Client: Which surface does my nanobody cover on its target, a TusA family sulfurtransferase from Emcibacteraceae?

Target: MSEEKRKIRELDVSGHKCPIPVLRLRKMLEISAPSSYIRVRATDEMTLLDIPHFCHQAGHALEQQTEESGFYIYLVRKSAKQNKSG

Starting nanobody: QVQLQESGGGLVQAGGSLRLSCAASGSTSGIYITGWYRQAPGKQRELLASILRSGSTYYADSVKDRFTISRDNAKNTVYLQINSLKPEDTAVYYCNSIASSGSYRLGSYWGQGTQVTVSS

Computed backbone of the complex, before any changes:
Amino acid sequence: MSEEKRKIRELDVSGHKCPIPVLRLRKMLEISAPSSYIRVRATDEMTLLDIPHFCHQAGHALEQQTEESGFYIYLVRKSAKQNKSG
Amino acid sequence: QVQLQESGGGLVQAGGSLRLSCAASGSTSGIYITGWYRQAPGKQRELLASILRSGSTYYADSVKDRFTISRDNAKNTVYLQINSLKPEDTAVYYCNSIASSGSYRLGSYWGQGTQVTVSS
């Protein structure tokens, strides 16, 4: 495992309800480099299903899903494949 | 760890009904949300309904008039009542739960699926 610090973009969608969290994650991933990381912070319980479902359908990896004090945290890695014109 | 087992699928004529069951075992007190999905051959998996720990429910617009999700906590079972079935509802139906898996981590747990086939 490389010891180099990976860049993780932060996306805070706390307080937002379905469908806003997934829509904002999609938008940020569209401008992100392949294999880059986004950490999502949410409070809407529907994100527990919506974010993993979106990641699966779009081909992105959900590497970690955690809960702490009512906050749901998702570590998402964008697909290595470049499917959009850059 | 959580294990899920679906049941209740089968062959049914159009207009009919089925009740699908998602029985959970293992560390069931750690479940946050359970959802029902379906996937037909050649199609993407579709989220149909979910039920939160609180009892709050969500439905996809495509099924909200015909499907009902519910939970029996004593049996650790989530149900999906599927009514007014159409040939287009033919698919494998899956349940999925998001639950604690230790040290603040959440895991995603899937059943093996139950086939629903709707004949005209």
């Amino acid at each position: 495992m490389s010891e180099e610090k990976r860049k993780i973009r932060e996306l805070d969608v706390s307080g937002h309800k379905c469908p806003i969290p997934v829509l904002r994650l999609r938008k940020m991933l569209e401008i992100s480099a392949p294999s880059s990381y986004i950490r999502v912070r949410a409070t809407d319980e529907m994100t527990l299903l919506d974010i993993p479902h979106f990641c699966h359908q779009a081909g992105h990896a959900l590497e970690q899903q955690t809960e702490e004090s009512g906050f749901y945290i998702y570590l998402v890695r964008k697909s290595a494949k470049q499917n959009k014109s850059g | 760890q959580v294990q899920l087992q679906e049941s209740g699928g089968g062959l049914v004529q159009a207009g009919g009904s089925l009740r699908l069951s998602c029985a959970a075992s293992g560390s069931t007190s750690g479940i946050y949300i359970t959802g029902w999905y379906r996937q037909a051959p050649g199609k993407q998996r579709e989220l149909l309904a979910s039920i939160l720990r609180s009892g709050s429910t969500y439905y996809a617009d495509s099924v909200k008039d015909r499907f009902t999700i519910s939970r029996d906590n004593a049996k650790n079972t989530v149900y999906l009542q599927i009514n007014s079935l159409k040939p287009e509802d033919t698919a494998v139906y899956y349940c999925n739960s998001i639950a604690s898996s230790g040290s603040y981590r959440l895991g995603s747990y899937w059943g093996q699926g139950t086939q629903v086939t709707v004949s005209s």

Consultant: It covers a helical stretch of the target, from Glu45 to Gln57, and a neighbouring strand around Gln65 to Glu67. Nonpolar Met46, Leu48 and Leu49 lie among acidic residues there. The nanobody's CDR1 and CDR2 meet the start of the helical stretch, its framework meets the far end, and CDR3 runs along the strand. Numbering is sequential along each chain, with no antibody scheme. However plausible they seem, all the structures and binding effects here are computed rather than measured.

Client: Could you help me understand how Y104G affects recognition of the target?

Consultant: Predicted recognition suffers. In CDR3, Tyr104 forms a backbone hydrogen bond with the target's Glu67 and rests against Glu68. Glycine keeps the bond but loses the packing. Elsewhere CDR2 gains contacts while CDR1 and the framework lose some, suggesting that the whole binder shifts.

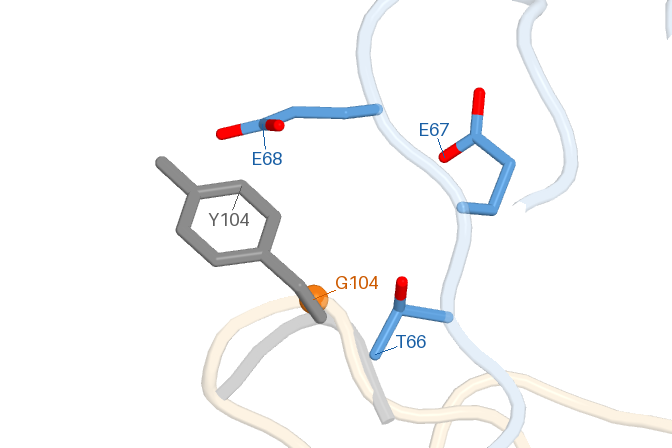
Y104G beside the target's Thr66, Glu67 and Glu68, with the old side chain gray, the new one orange and target residues blue. Only one of the repeated predictions is pictured each time, with dashes for its possible hydrogen bonds; the text counts only contacts that most of the models share.

Client: Is Y58F likely to strengthen binding?

Consultant: No, it is predicted to be neutral. Either ring at this CDR2 position lies against the target's Met46, so the hydroxyl seems dispensable. We stay with the starting design.

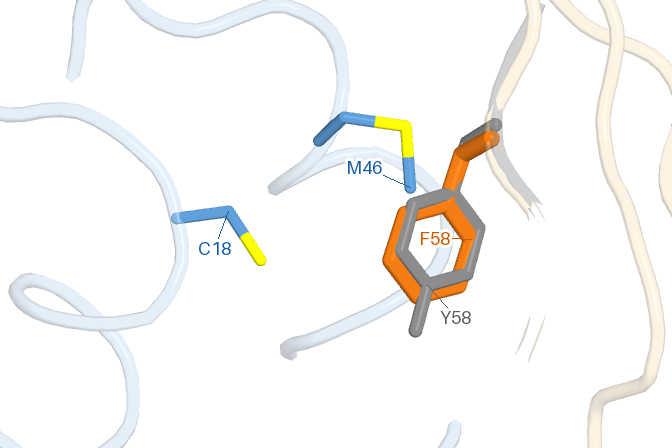
Y58F with the target's Cys18 and Met46.

Client: Would a mutant with Y32T and R105W lose its grip?

Consultant: Yes, its modelled grip loosens greatly. Tyr32 in CDR1 touches the target's Leu48, Glu67 and Tyr72 and hydrogen-bonds to Glu67, while Arg105 in CDR3 touches Gln64. The mutant has no reliable docked position. Threonine may be too short to replace the ring, but either swap could be responsible.

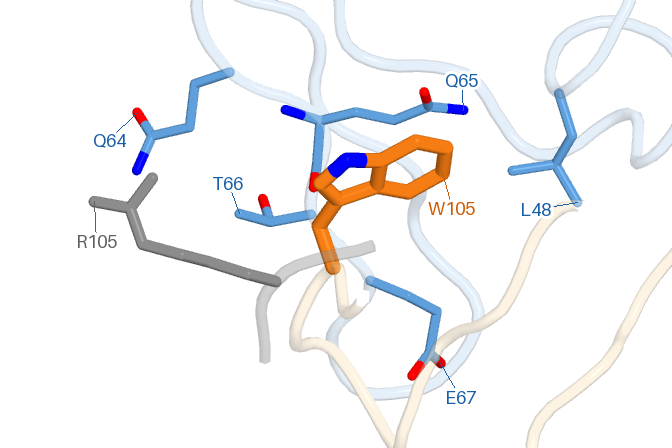
R105W, overlaid on the earlier pose, near the target's Gln64, Gln65 and Thr66.

Client: Is Y58F with L106G an improvement over the best design so far?

Consultant: No, it is a large predicted step backward. Leu106 in CDR3 lies along the target's Gln65, Thr66 and Glu67, with a backbone hydrogen bond to Gln65. No convincing complex emerges for the mutant. Since Y58F alone is neutral, the likely cause is glycine, which removes the packing and makes the loop more flexible.

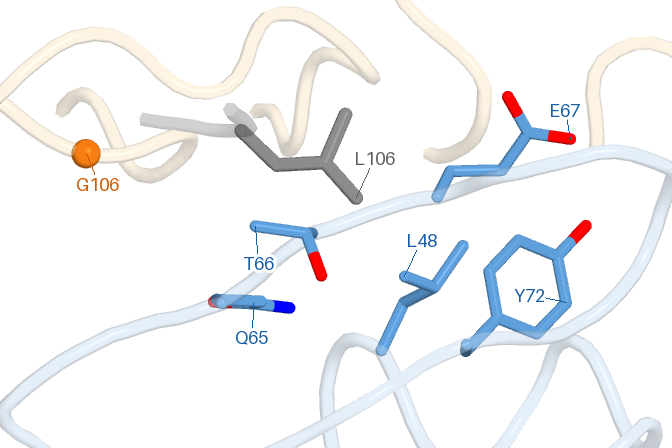
L106G, overlaid on the earlier pose, with the target's Leu48 and Gln65 to Glu67.

Client: What does L52Q do to recognition?

Consultant: Predicted recognition improves, making this the best design so far. Both side chains at this CDR2 position lie against the target's Glu45, and a polar amide plausibly suits that acidic neighbour better than leucine does. The contacts alone don't explain the gain: no new bond appears, and framework Arg45 stops touching the target's His56.

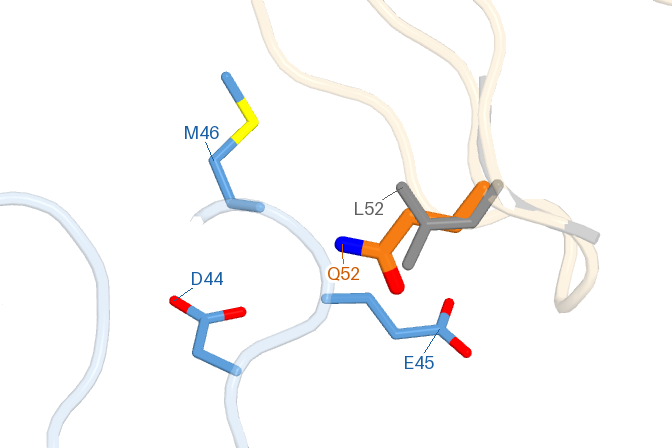
L52Q beside the target's Asp44, Glu45 and Met46.

Client: With Gln52 kept, are Y32R and I33V together likely to strengthen binding?

Consultant: No, they are predicted to weaken it. Arg32 makes a salt bridge to the target's Glu67 and still touches Leu48, but gives up tyrosine's packing on Glu67 and Tyr72. Ile33, also in CDR1, spans the target's Met46, Leu48 and Leu49, whereas the shorter valine misses Met46. The binder's Tyr104 also leaves Glu68. The lost packing may outweigh the charge pairing.

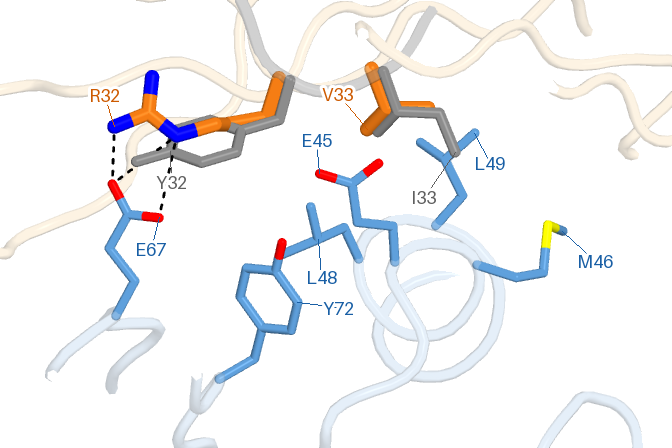
Y32R and I33V with the target's Met46, Leu48, Leu49, Glu67 and Tyr72.

Client: Would pairing I33V with Y104G loosen the grip?

Consultant: Yes, the computed grip loosens. Valine again falls short of the target's Met46, and glycine loses the contact with Glu68 while keeping the backbone bond to Glu67. Each swap removes packing, so both may contribute.

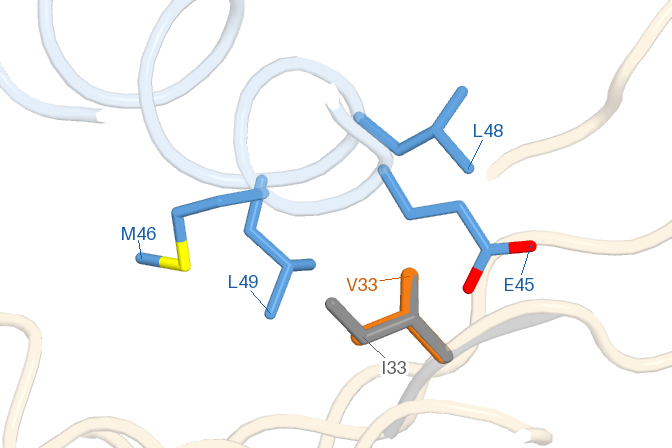
I33V facing the target's Met46, Leu48 and Leu49.

Client: Does I33Q improve on the best design so far?

Consultant: No, the prediction is a big step backward. Isoleucine's fit against the target's Met46, Leu48 and Leu49 gives way to an uncertain placement of the binder. An amide probably loses its bonds to water on that nonpolar patch and gets little in return.

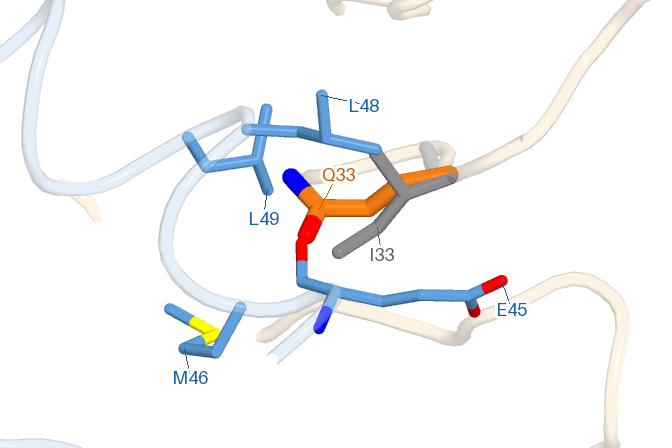
I33Q, overlaid on the earlier pose, by the target's Met46, Leu48 and Leu49.

Client: How do I33M and L106Y together affect recognition?

Consultant: Predicted recognition suffers badly. The swaps alter both the contact with the target's nonpolar patch and the one along its strand, and no dependable binding position remains. Methionine is more flexible than isoleucine, and tyrosine is larger and more polar than leucine, but this mutant cannot separate their effects.

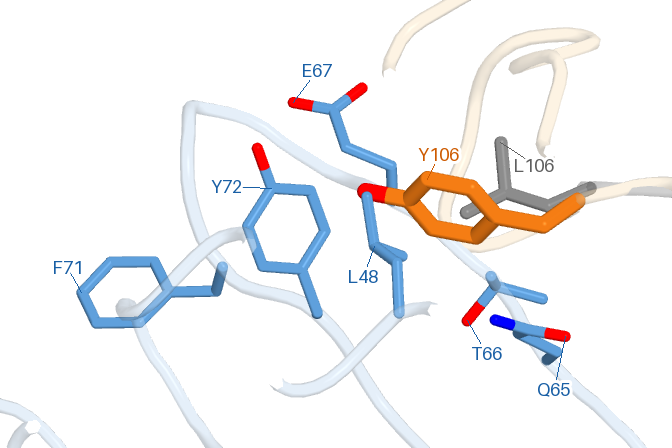
L106Y, overlaid on the earlier pose, among the target's Leu48, Gln65 to Glu67 and Tyr72.

Client: Is S50N with Y104L likely to strengthen binding?

Consultant: No, it is expected to weaken it greatly. Ser50 in CDR2 only grazes the target's Met46 and Leu49, while asparagine settles against Leu49. Leu104 keeps tyrosine's backbone bond to Glu67 and its contact with Glu68. The binder's Ile33 does lose Met46, but these modest changes don't account for so large a drop.

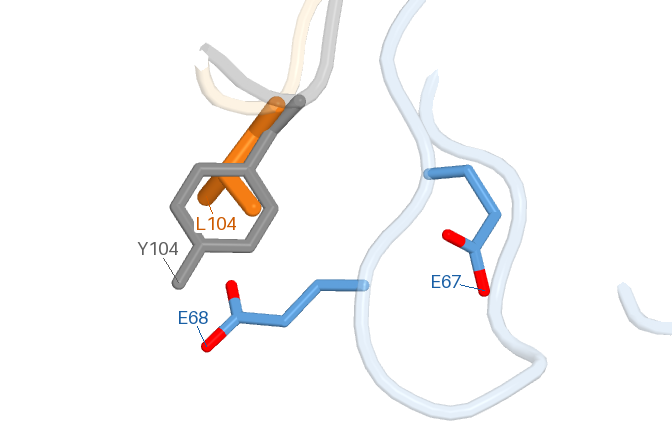
Y104L next to the target's Glu67 and Glu68.

Client: Would the I33F mutant lose its grip?

Consultant: Yes, the predicted grip is far looser. Where isoleucine fits against the target's Met46, Leu48 and Leu49, phenylalanine yields no trustworthy complex. Being nonpolar is apparently not enough here, and the broad ring may be the wrong shape.

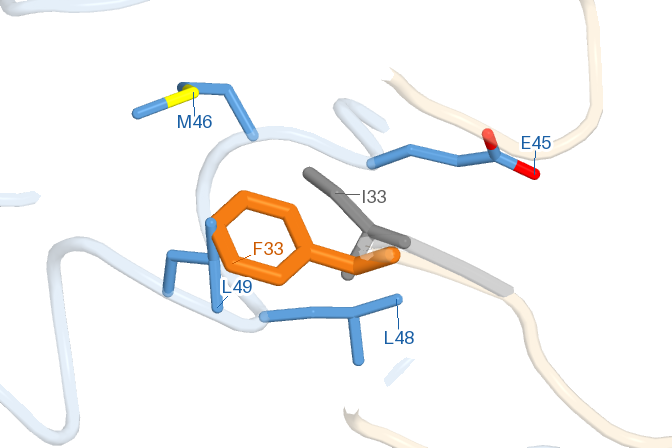
I33F, overlaid on the earlier pose, facing the target's Met46, Leu48 and Leu49.

Client: Is R105I an improvement over the best design so far?

Consultant: No, it is a major step backward in the predictions. Arg105 now only brushes the target's Gln64, Gln65 and Thr66, so lost contacts hardly explain why the mutant fails to dock convincingly. Arginine may help the shape of CDR3, or its charge may suit this acidic region.

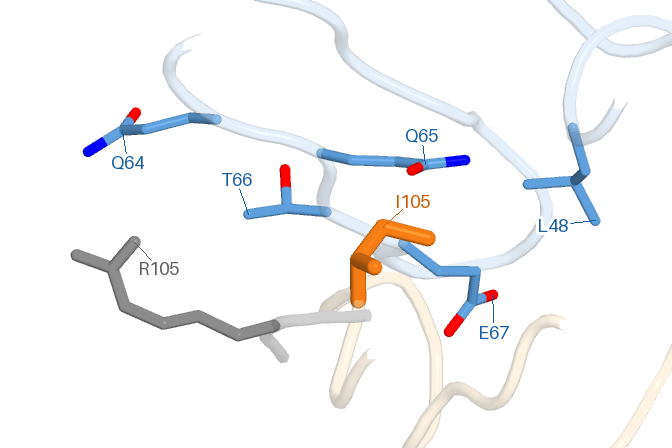
R105I, overlaid on the earlier pose, beside the target's Gln64, Gln65 and Thr66.

Client: Can you explain what L106Y alone does to recognition?

Consultant: Modelled recognition suffers severely. Leucine's packing along the target's Gln65 to Glu67 and its backbone bond have no clear replacement, since the binder finds no settled position. Tyrosine's hydroxyl may be awkward to accommodate there. This swap could also account for the earlier drop alongside I33M, leaving methionine's effect unknown.

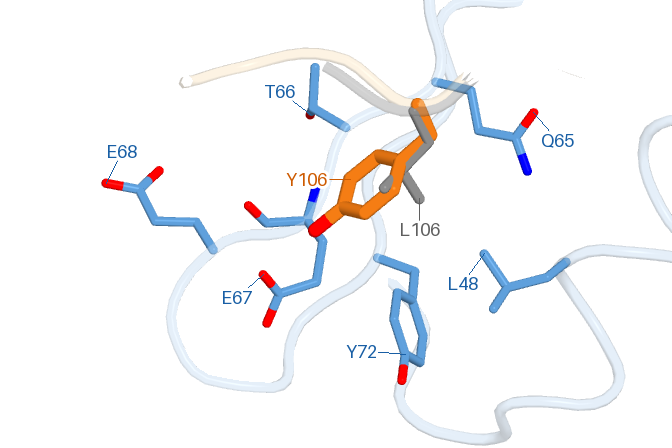
L106Y, overlaid on the earlier pose, near the target's Leu48, Gln65 to Glu68 and Tyr72.

Client: Are S50L, Y104R and L106W together likely to strengthen binding?

Consultant: No, they are predicted to weaken it. Trp106 keeps the strand contacts and adds the target's Leu48, Tyr72 and Tyr74. Leu50 presses on Met46 and Leu49, and Arg104 keeps the backbone bond but leaves Glu68. Meanwhile the binder's Ile33 loses Leu48 and Leu49, and its Tyr37 loses His53. The added bulk may displace contacts worth more than those it brings.

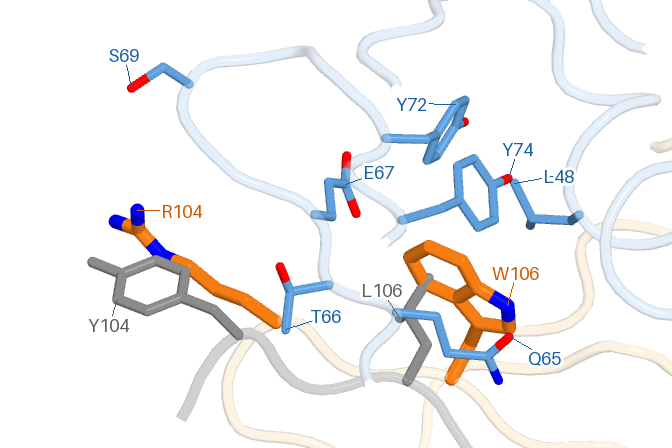
L106W and Y104R with the target's Leu48, Gln65 to Glu67, Tyr72 and Tyr74.

Client: Would Y104R with L106H loosen the grip?

Consultant: Yes, the computed grip loosens sharply. Both original residues bond to the target's strand through their backbones, and the mutant cannot be placed with confidence. Arg104 allows docking in the previous mutant, so I suspect the polar histidine, though nothing isolates it.

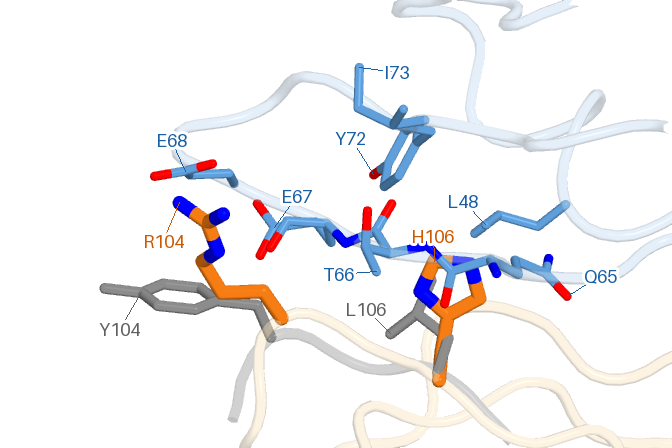
L106H and Y104R, overlaid on the earlier pose, by the target's Leu48, Gln65 to Glu68 and Tyr72.

Client: Does combining Y32R, S101L and L106F improve on the best design so far?

Consultant: Yes, it is a predicted improvement, and all three swaps carry forward. Phe106 loses the backbone bond to the target's Gln65 but keeps the strand packing and reaches Leu48 and Tyr72. Arg32 trades tyrosine's hydrogen bond for a salt bridge with Glu67 and lets go of Tyr72. Position 101 in CDR3 makes no lasting contact either way. The binder's Ser50 now meets Met46, and its Tyr104 moves from Glu68 to Glu67. Phenylalanine may cover what arginine vacates, but no single swap can be credited.

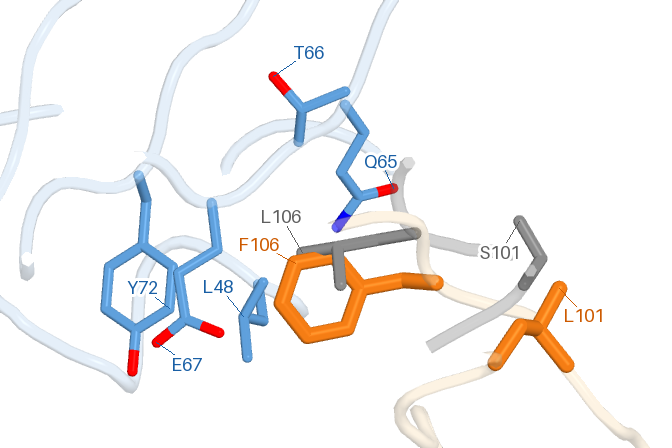
L106F and S101L with the target's Leu48, Gln65 to Glu67 and Tyr72.

Client: How does Y58R affect recognition from there?

Consultant: Predicted recognition looks essentially the same. Tyr58 now touches the target's Cys18 and Met46, and so does arginine, presumably through its long carbon stem. The charge brings no evident benefit, and tyrosine stays.

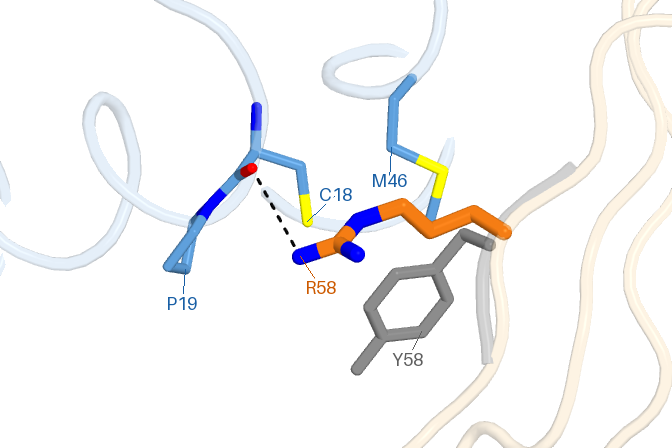
Y58R beside the target's Cys18, Pro19 and Met46.

Client: Is S50K with Y104G likely to strengthen binding?

Consultant: Yes, that is the prediction, and this becomes the best design so far. Ser50 touches only the target's Met46, whereas lysine lies across Met46 and Leu49 and forms a salt bridge with Asp50. The binder's Gln52 gains a hydrogen bond to Glu45 and contact with Met46. Gly104 loses the packing on Glu67 but keeps the backbone bond. Since Y104G alone hurts the starting design, lysine is the likelier source of the gain, although the surroundings have changed and neither swap is isolated here.

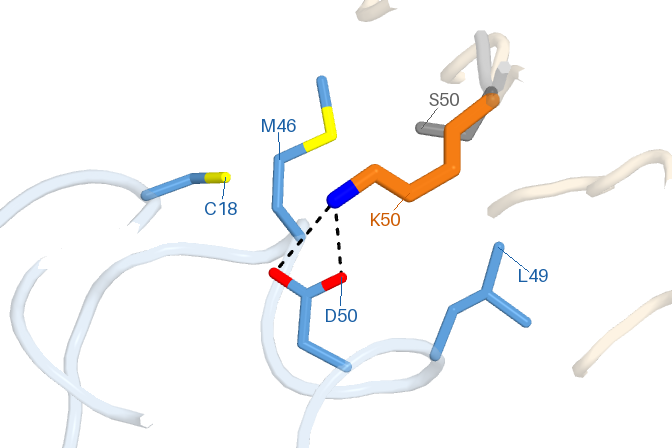
S50K with the target's Met46, Leu49 and Asp50.

Client: Would adding T57M and G104L cost it grip?

Consultant: Yes, the expected grip is much looser. Position 57 in CDR2 only skims the target's Met46 as either threonine or methionine. Leu104 keeps the backbone bond to Glu67 and adds packing there, so the contacts don't explain the loss. Both mutants containing Leu104 fare badly, but each carries another swap.

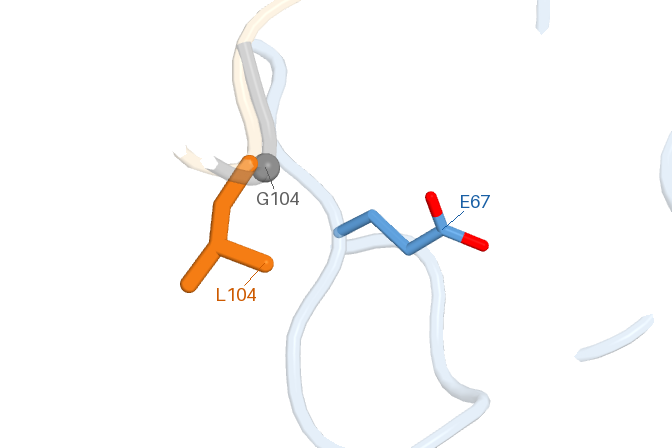
G104L next to the target's Glu67.

Client: Which design comes out best overall?

Consultant: The one carrying Y32R, S50K, L52Q, S101L, Y104G and L106F. It is predicted to bind far better than the start, with a confidently modelled interface in which Arg32 pairs with the target's Glu45 as well as Glu67.

Final nanobody: QVQLQESGGGLVQAGGSLRLSCAASGSTSGIRITGWYRQAPGKQRELLAKIQRSGSTYYADSVKDRFTISRDNAKNTVYLQINSLKPEDTAVYYCNSIASLGSGRFGSYWGQGTQVTVSS

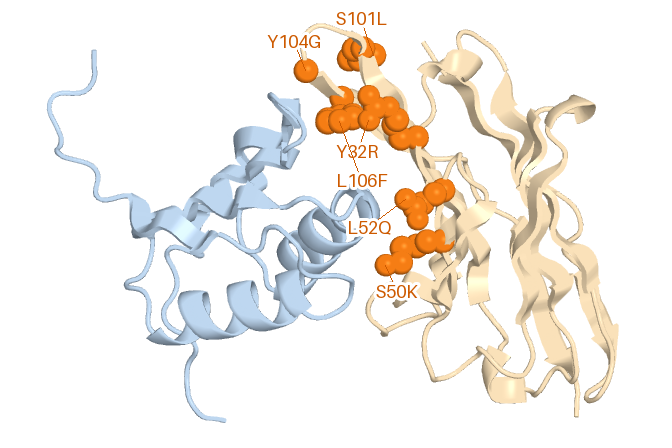
The final complex, with the target pale blue, the binder pale orange and side chains that differ from the start as orange spheres.

Client: So what does this target want from a binder?

Consultant: The predictions favor a snug nonpolar centre with polar partners around it. The binder's Ile33 and Ile98 cover the target's Met46, Leu48 and Leu49, while Phe106 lies against Leu48, Tyr72 and the strand. Around them, the best design offers long positive side chains, Arg32 for Glu45 and Glu67 and Lys50 for Asp50, plus the amide of Gln52 for Glu45. Position 104 holds Glu67 through its backbone, and the preferred side chain seems to depend on context. Framework Tyr37, Gln44, Arg45 and Leu47 meet the target's His53, His56 and Gln57, though no swap probes them. Position 58 accepts tyrosine, phenylalanine or arginine.

The predictions also favor keeping Arg105, despite its slight contact, and avoiding glutamine or phenylalanine at 33 and tyrosine at 106. Valine at 33, leucine at 104, and glycine, histidine or tryptophan at 106 look unfavorable too, though only from combined swaps. Above all, they favor additions that leave Ile33 seated on the target's nonpolar patch.